Designing a minibinder against a Patescibacteria nucleotide-diphospho-sugar transferase domain-containing protein

Target sequence: MKNLMIYVHPSKGFTEEYAGLVKVQIDDAVRRWKKENIILAVNFPYSYNGIDSIVVPDDLFCGHHKKASKINVIYYLIDNKMIDGLCWFHDFDAYQLQELPEDLLGDKDAAFTDYGFNPSWNTGSFFFTPKARDVFELIRTTMDRRHANEEQTLNLLTSKNTANINQRYKKLNNTYNLGQKWESDFAYKKADKPIRVLHFHPRMPDVYERVKPLIPDYLMEIFKKHGY

Starting binder: SKKDREEIKFLAEELKYIMKYLFRFLEKRRNRGDDDDDDDDDDDGFPYYADEEDADLYLEQLLDTIIKVARKLIKAIRR

Modelled complex:
């Protein structure tokens, strides 16, 4: 399995919001993942803790209103054969707490989690193989036509079963992407334990204090190292 | 039974949670235009649709989900 992180920005560098979080993610990832399986796809050269970025084109940035950059990058990586096998994509504020099974997808090409109810998909953590190329192509082209972001687009496509998309993915339990804002108690009750992927922003102090009991000591030390 | 009461409580909590999303979605939709909503941690669970037909479709899907949960709750009460 590959651990995939994506960031494309016109400034060709991490903004202040992400400059610390990318280091948290890399420091955490190198504890569990072989370095060759940690993929950081960004539009600029970046190196930290033995991880070198894969540099992707600037034009994958989905400028105004489209919120499409990670979809564009995933499609690009698949189309150019730069990734193979099972991939776990996650935002920089989605943290692995447990092992991720290699057999997650079964016979499906992708796997998504919701915000605790349908029809609201949370794209902060999901799984796919290169066989999902046409699924990401459909998401990409629909985002452009509808002037929508990737979550909005996935909600629309799955609601209408466009191009039989509902046959292509598996819905995962919330343990694989447990969002932690105001929905915490209900989503946590639905999630299988122990939690496998915790999705929260550490600059939300009420949320951070609430989720601290779920965070292992080694990850707390990594947060502190980077000023969280 | 105790199991039936726990199911009723869970379904009521689910309905309350989805209703919170409905009200937030309607509030964000009502305030589109000149609002400065890019500060928003409240987008983590709430899609915003600039296109009115897309917003209508999402609203219909959300209401359909609410109706399905409410029907399950009625069935649980009737046991």
């Amino acid at each position: 399995m590959k651990n995939l992180m994506i960031y494309v920005h016109p400034s060709k560098g991490f903004t202040e919001e992400y400059a610390g979080l990318v280091k948290v993610q890399i420091d955490d990832a190198v504890r569990r993942w072989k370095k060759e399986n940690i993929i950081l796809a960004v539009n600029f050269p970046y190196s930290y803790n033995g991880i070198d970025s894969i540099v992707v084109p600037d034009d994958l940035f989905c400028g105004h209103h489209k919120k499409a950059s990670k979809i564009n990058v995933i499609y690009y990586l698949i189309d150019n054969k730069m990734i193979d096998g099972l991939c776990w994509f996650h935002d920089f504020d989605a943290y692995q707490l447990q092992e991720l099974p290699e057999d997650l997808l079964g016979d499906k090409d992708a796997a998504f989690t919701d915000y605790g109810f349908n029809p609201s998909w949370n794209t902060g953590s999901f799984f796919f193989t290169p066989k999902a190329r046409d699924v990401f192509e459909l998401i990409r082209t629909t985002m452009d036509r509808r002037h929508a972001n990737e979550e909005q687009t996935l909600n629309l496509l799955t609601s209408k079963n466009t191009a039989n998309i509902n046959q292509r993915y598996k819905k995962l339990n919330n343990t694989y992407n447990l969002g932690q804002k105001w929905e915490s108690d209900f989503a946590y009750k639905k999630a299988d334990k122990p939690i496998r992927v915790l999705h929260f922003h550490p600059r939300m102090p009420d949320v951070y204090e609430r989720v601290k009991p779920l965070i292992p000591d080694y990850l707390m030390e990594i947060f502190k190292k980077h000023g969280y | 039974s105790k199991k039936d009461r726990e199911e009723i409580k869970f379904l009521a909590e689910e309905l309350k949670y989805i209703m919170k999303y409905l009200f937030r979605f309607l509030e964000k939709r009502r305030n589109r235009g000149d609002d400065d909503d890019d500060d928003d941690d409240d987008d983590d669970g709430f899609p915003y649709y600039a296109d009115e037909e897309d917003a209508d479709l999402y609203l219909e899907q959300l209401l359909d989900t609410i109706i399905k949960v409410a029907r399950k709750l009625i069935k649980a009460i009737r046991r």

None of these binders was made or assayed; every structure and binding effect is a computed prediction.

Mutant 1. According to the prediction, Y17F/G45F made the binder better at holding the target. In the first helix, position 17 gave up its hydrogen bond to the backbone of target Y115, but stayed against target F117 and F186 and added W182 and S184. In the second helix, glycine had only grazed target Y115, whereas F45 lay against both Y115 and W182. Burying these aromatic surfaces probably helped, though neither swap was tried alone. Both went into the running best.

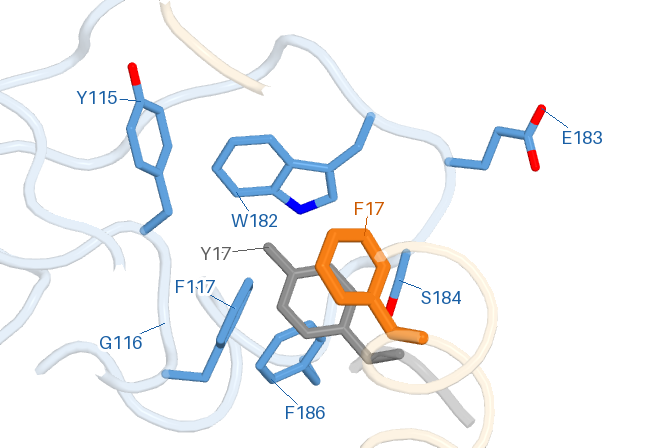
Y17F beside target Y115, F117, W182 and F186, with the old side chain gray, the new one orange and target residues blue. In every panel, a dashed line is a polar contact in that particular model; the text counts only contacts that most of the models share.

Mutant 2. With F17M/F45L, the binder was predicted to bind less readily. M17 kept target F117 and F186 but traded W182 and S184 for E183, and binder I18 slipped off F117. L45 still reached target Y115 and W182, and added K181. Both replacements were hydrophobic, so the loss may have reflected shape, with a flat ring fitting at least one site better. The running best stood.

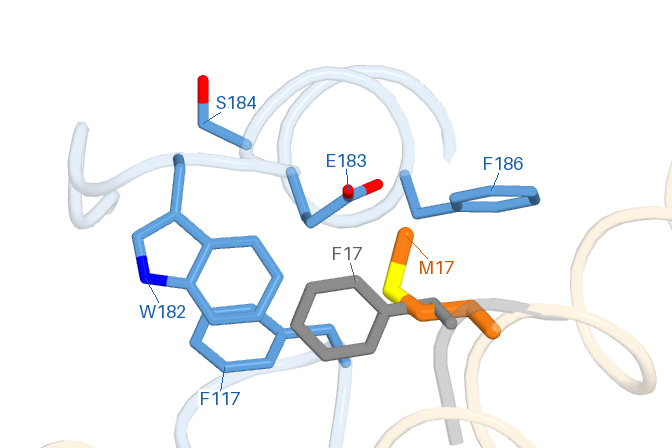
F17M with target F117, W182, E183 and F186.

Mutant 3. Once Y21F/D51E/Y58E was introduced, predicted recognition of the target deteriorated, and no reliable bound arrangement emerged. Previously, Y21 in the first helix had rested on target F117, and loop residue D51 had formed a salt bridge with target R146. In the third helix, Y58 had touched target P119 and N155 and hydrogen-bonded to the P119 backbone. Losing a hydroxyl, lengthening an acid or placing charge beside proline could each have hurt. None was kept.

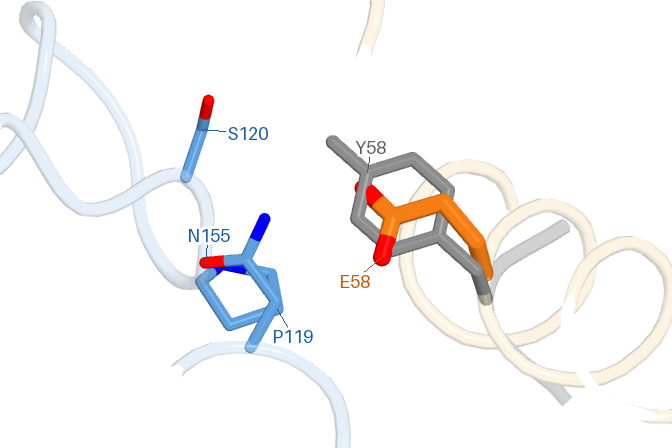
Y58E with target P119, S120 and N155.

Mutant 4. By the prediction, D44S left the binder about as good at holding the target as before. This second-helix aspartate had paired with target K67, while serine only brushed target Y115, N149 and E151. The salt bridge was apparently dispensable, perhaps because exposed charges are already well accommodated by water. The running best did not change.

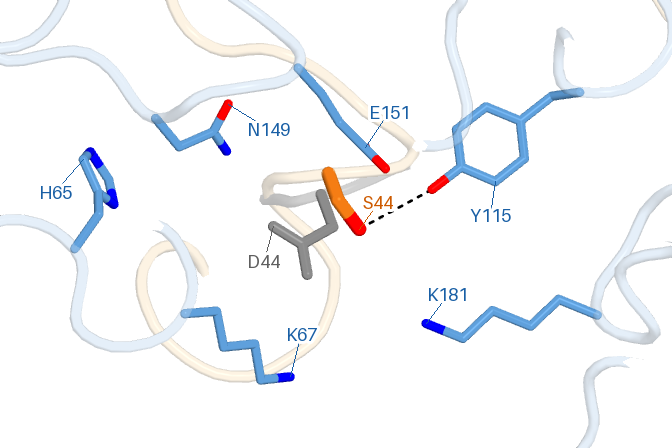
D44S with target K67, Y115, N149 and E151.

Mutant 5. Carrying I8A/D44S/F46Y, the binder was expected to bind more readily. Position 8, in the first helix, made no lasting target contact before or after. S44 again gave up target K67 and sat lightly by N149. In the loop, Y46 settled against target W182, which F46 had not steadily touched in the running best. This aromatic contact offered a plausible explanation, since D44S alone had been neutral, but I8A or the combination could also have mattered. All three were carried forward.

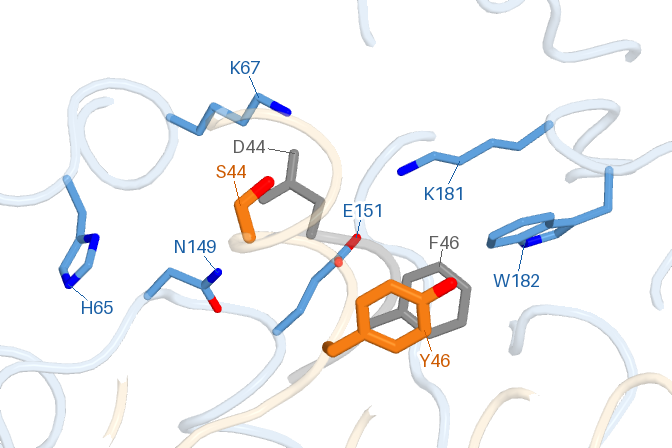
D44S and F46Y with target K67, N149 and W182.

Mutant 6. When F10S/S44M was made, modelled recognition declined. F10, in the first helix, had leaned on target K189, but serine scarcely reached that lysine or F186. M44 exchanged a faint touch on target N149 for packing against Y115. A lysine's long hydrocarbon stem makes a useful surface for a ring, and losing that contact may have outweighed anything methionine offered. Both swaps were dropped.

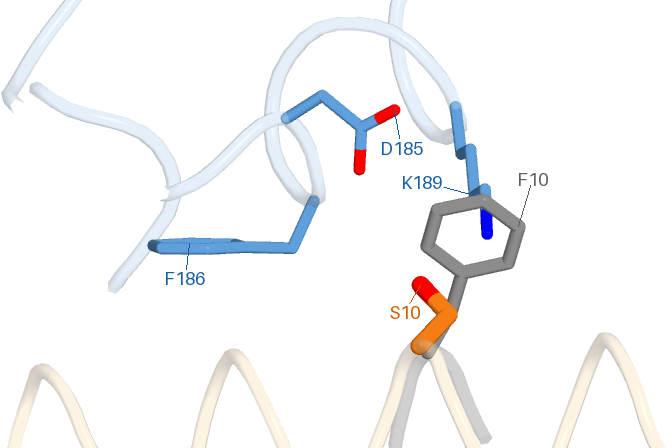
F10S with target D185, F186 and K189.

Mutant 7. The prediction for F17W/D54E was a binder far worse at holding the target, with no dependable docking position. F17 had sat among target F117, W182 and F186, where tryptophan may have been too bulky. D54, in the third helix, had bridged target R146 and K160 while touching L156. Glutamate kept the charge, but its extra carbon might have misplaced it. The causes could not be separated, and the running best remained.

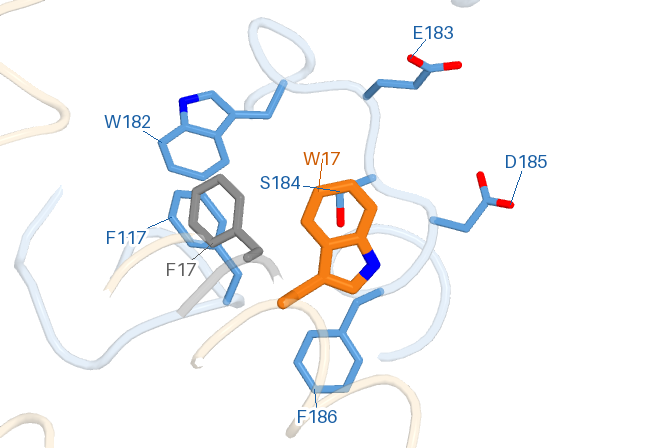
F17W with target F117, W182 and F186.

Mutant 8. Bearing F45L/Q61L, the binder was computed to bind less readily. L45 retained target Y115 and W182 but lost K181. In the third helix, L61 still touched target P119 and S159, but could not form glutamine's hydrogen bond to S159. Salt bridges from binder D51 to target R146 and from binder D54 to target K160 also disappeared. This second setback involving F45L suggested a preference for the ring, although the lost polar bonds could also have explained it. Neither swap was retained.

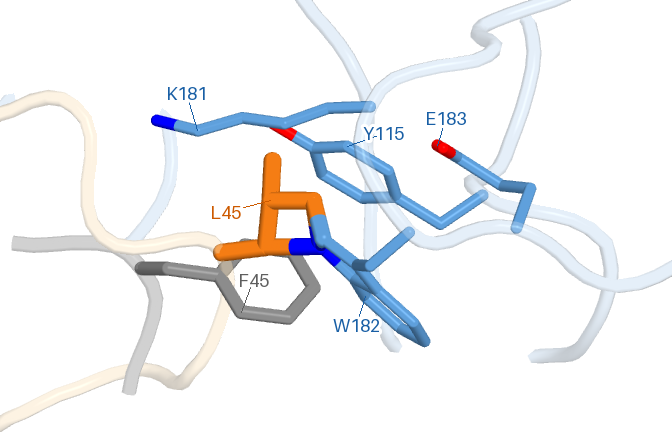
F45L with target Y115, K181 and W182.

Mutant 9. After S44A/T65H, predicted recognition deteriorated sharply. A44, like serine, hardly met the target. T65, in the third helix, had nestled against target N118 and hydrogen-bonded to its backbone, whereas histidine only skimmed F117 and N118. Binder I18 also lost target F117, and binder Y46 lost target W182. Threonine's short reach and hydroxyl probably suited this target loop, making T65H the likelier cause, though it was not isolated. The running best was kept.

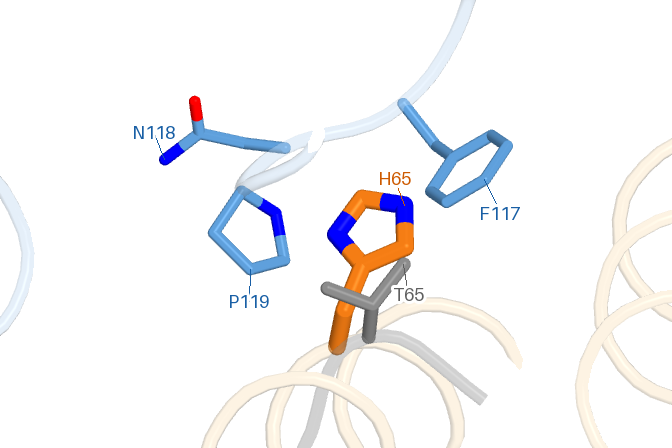
T65H with target F117, N118 and P119.

Mutant 10. According to the model, Y21S made the binder much worse at holding the target, and no credible complex was found. Tyrosine had packed against target F117, a contact that serine was presumably too short to preserve. As a lone swap, this showed that the prediction depended heavily on Y21, and that a hydroxyl alone could not replace it. The swap was discarded.

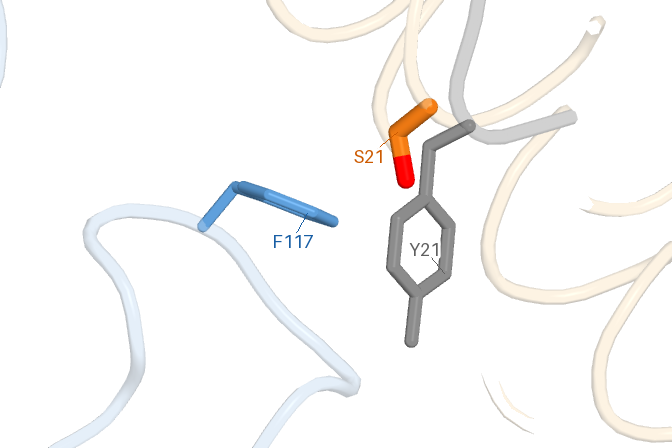
Y21S with target F117.

Mutant 11. With D38P/Y58V in place, the binder was predicted to bind more readily. Loop residue D38 had lacked a steady partner, but P38 rested on target H65, and neighbouring binder D39 came against target K66. Proline may have helped by stiffening this aspartate-rich stretch. V58 gave up tyrosine's contact with target N155 and its hydrogen bond to P119, only grazing P119 and L156. Those tyrosine contacts were evidently not essential, although either swap could have supplied the gain. The pair joined the running best.

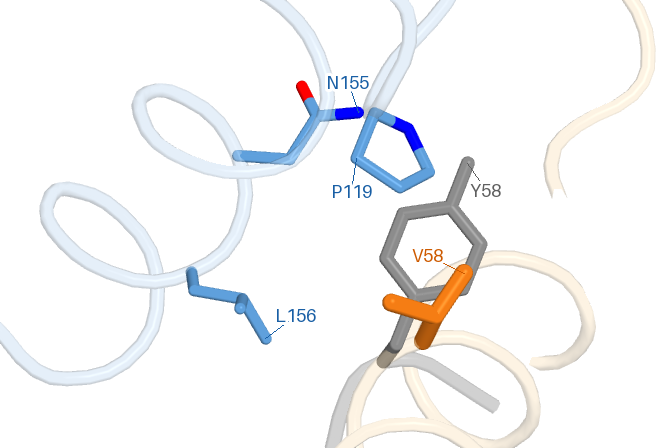
Y58V with target P119, N155 and L156.

Mutant 12. Once I18V/Y48H/Y49K was made, computed recognition fell steeply. V18, in the first helix, still touched target F117, but the loop shifted. Y48 had hydrogen-bonded through its backbone to target Q152, while Y49 had lain against Q152 and L156 and bonded to N155. Their replacements instead met target H65 and H147, respectively. Binder F45 also left target Y115, K181 and W182 for F117. The tyrosines may therefore have held this region in register. The running best was unchanged.

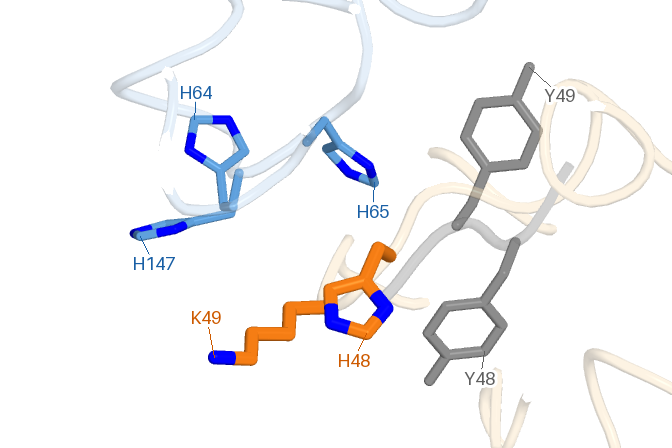
Y49K and Y48H with target H64, H65 and H147, the old binder laid onto the new pose.

Mutant 13. The model rated F17G/K20N about level with the running best at holding the target. G17 lost target F117 and barely reached W182 and F186, while N20, also in the first helix, lost lysine's slight contact with target E183. A new salt bridge from binder E13 to target K189 and a hydrogen bond from binder Q61 to target N118 may have compensated. Despite its central location, the F17 ring was not indispensable here. The swaps were not adopted.

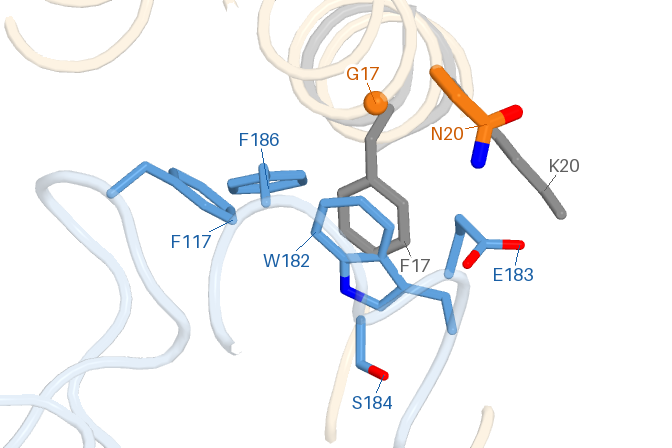
F17G and K20N with target F117, W182, E183 and F186.

Mutant 14. Given Y21H/P38L, the binder was expected to bind far less readily, and the model could not place it with confidence. Y21 had covered target F117, and P38 had touched target H65. Histidine offered a smaller, more polar ring, and leucine lacked proline's backbone constraint. The Y21S result made position 21 a reasonable suspect, without clearing P38L. Neither was carried forward.

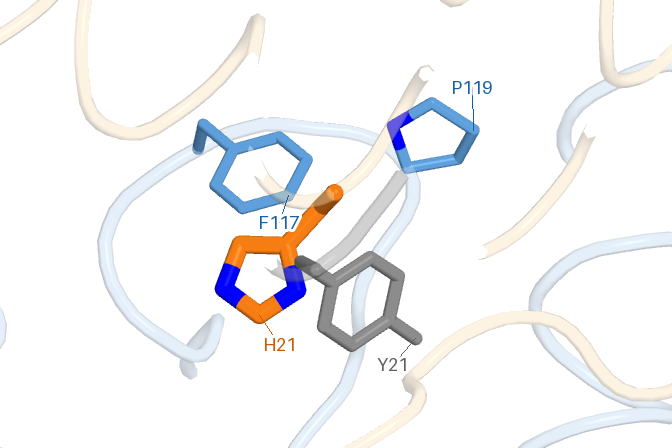
Y21H with target F117 and P119.

Mutant 15. When F10Y/E14A/Y49A was introduced, predicted recognition worsened greatly, leaving no trustworthy bound structure. F10 had touched target F186, K189 and K190. A helical turn away, E14 had packed against target F186 and paired with K190, while Y49 had engaged target Q152, N155 and L156. The alanines removed side chains from separate patches, which probably cost more than the added hydroxyl at position 10, though the effects were inseparable. The running best stood.

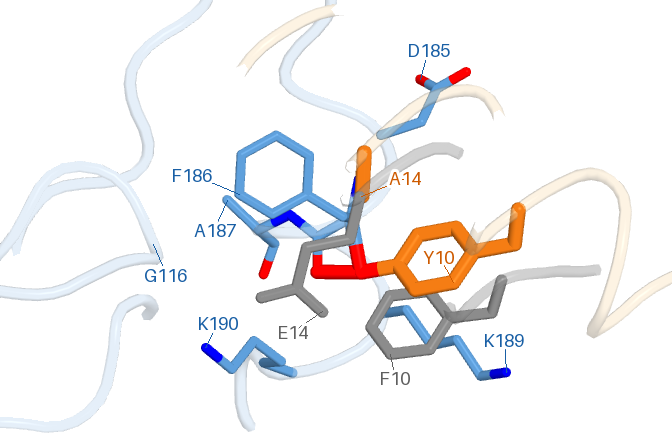
F10Y and E14A with target F186, K189 and K190.

Mutant 16. According to the prediction, F17E/F45M weakened the binder's hold on the target. Binder E17 hydrogen-bonded to target S184 and kept F186, but lost F117 and W182. M45 retained target K181 and W182 but lost Y115. Since glycine had been tolerated at position 17, the missing ring there seemed an insufficient explanation. Placing charge near aromatic residues, or removing F45, was more plausible. Both swaps were set aside.

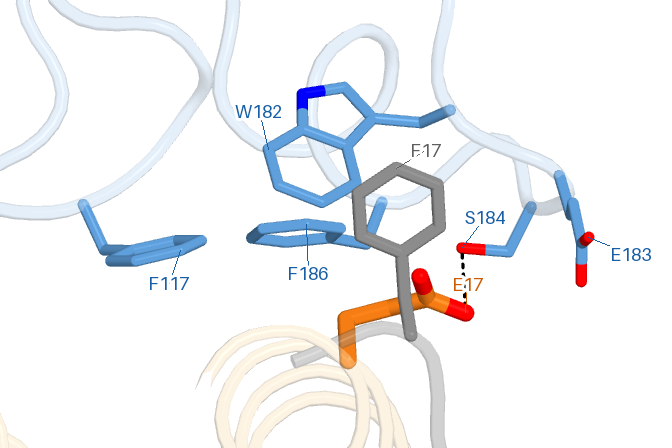
F17E with target F117, W182, S184 and F186.

Mutant 17. With L57V, the binder was predicted to bind more readily. This third-helix position touched target S159 and K160 both before and after. Elsewhere, binder V58 settled against target L156, the backbone of binder S44 bonded to target N149, and binder D41 moved away from the like charge of target E17, while binder Y49 lost its bond to target N155. The shorter side chain may have let the helix seat differently, but its own contacts did not explain the gain. The swap was kept.

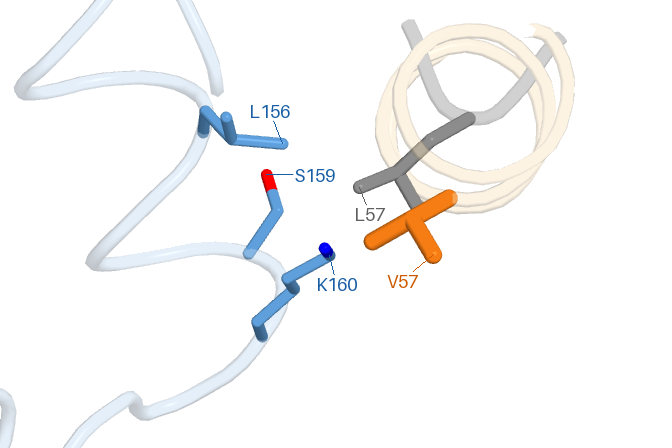
L57V with target L156, S159 and K160.

That mutant was the best overall, combining I8A/Y17F/D38P/D44S/G45F/F46Y/L57V/Y58V. It had a confidently modelled interface and was predicted to bind far better than the start.

Final binder: SKKDREEAKFLAEELKFIMKYLFRFLEKRRNRGDDDDPDDDDDSFYPYYADEEDADVVLEQLLDTIIKVARKLIKAIRR

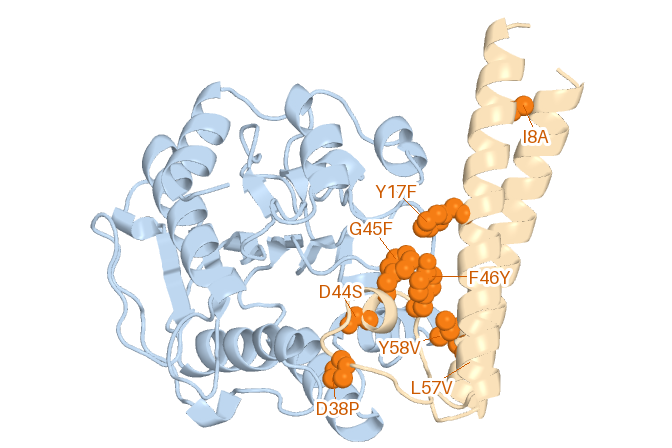
The final complex, with the target pale blue, the binder pale orange and side chains that differ from the start shown as orange spheres.

The predictions favored covering the target's exposed aromatic residues. Binder Y21 on target F117, accompanied by binder I18 and L62, had the clearest support. Phenylalanine at binder position 45 suited target Y115 and W182, and every mutant replacing it fared worse, always alongside another swap. Binder F10 appeared useful against target K189. Position 17 held phenylalanine but tolerated glycine in one pairing.

Around this core, the favored design placed binder acids opposite target bases: E14 with K190, D39 with K66, D41 with K67 and K181, D42 with K181, D51 with R146, and D54 with R146 and K160. It kept binder Y49 on target Q152, binder Q61 by target P119 and S159, and a small hydrogen-bonding side chain, binder T65, at target N118. Compact residues suited binder positions 38 (proline), 57 and 58 (valine), though only L57V was tried alone, and position 44 did not need its charge.

The predictions argued most directly against shrinking binder Y21 to serine. From combined swaps, they also cautioned against aliphatic replacements for binder F45, bulk or charge at position 17, a larger residue at 65, longer acids at 51 and 54, and removing the loop tyrosines at 48 and 49.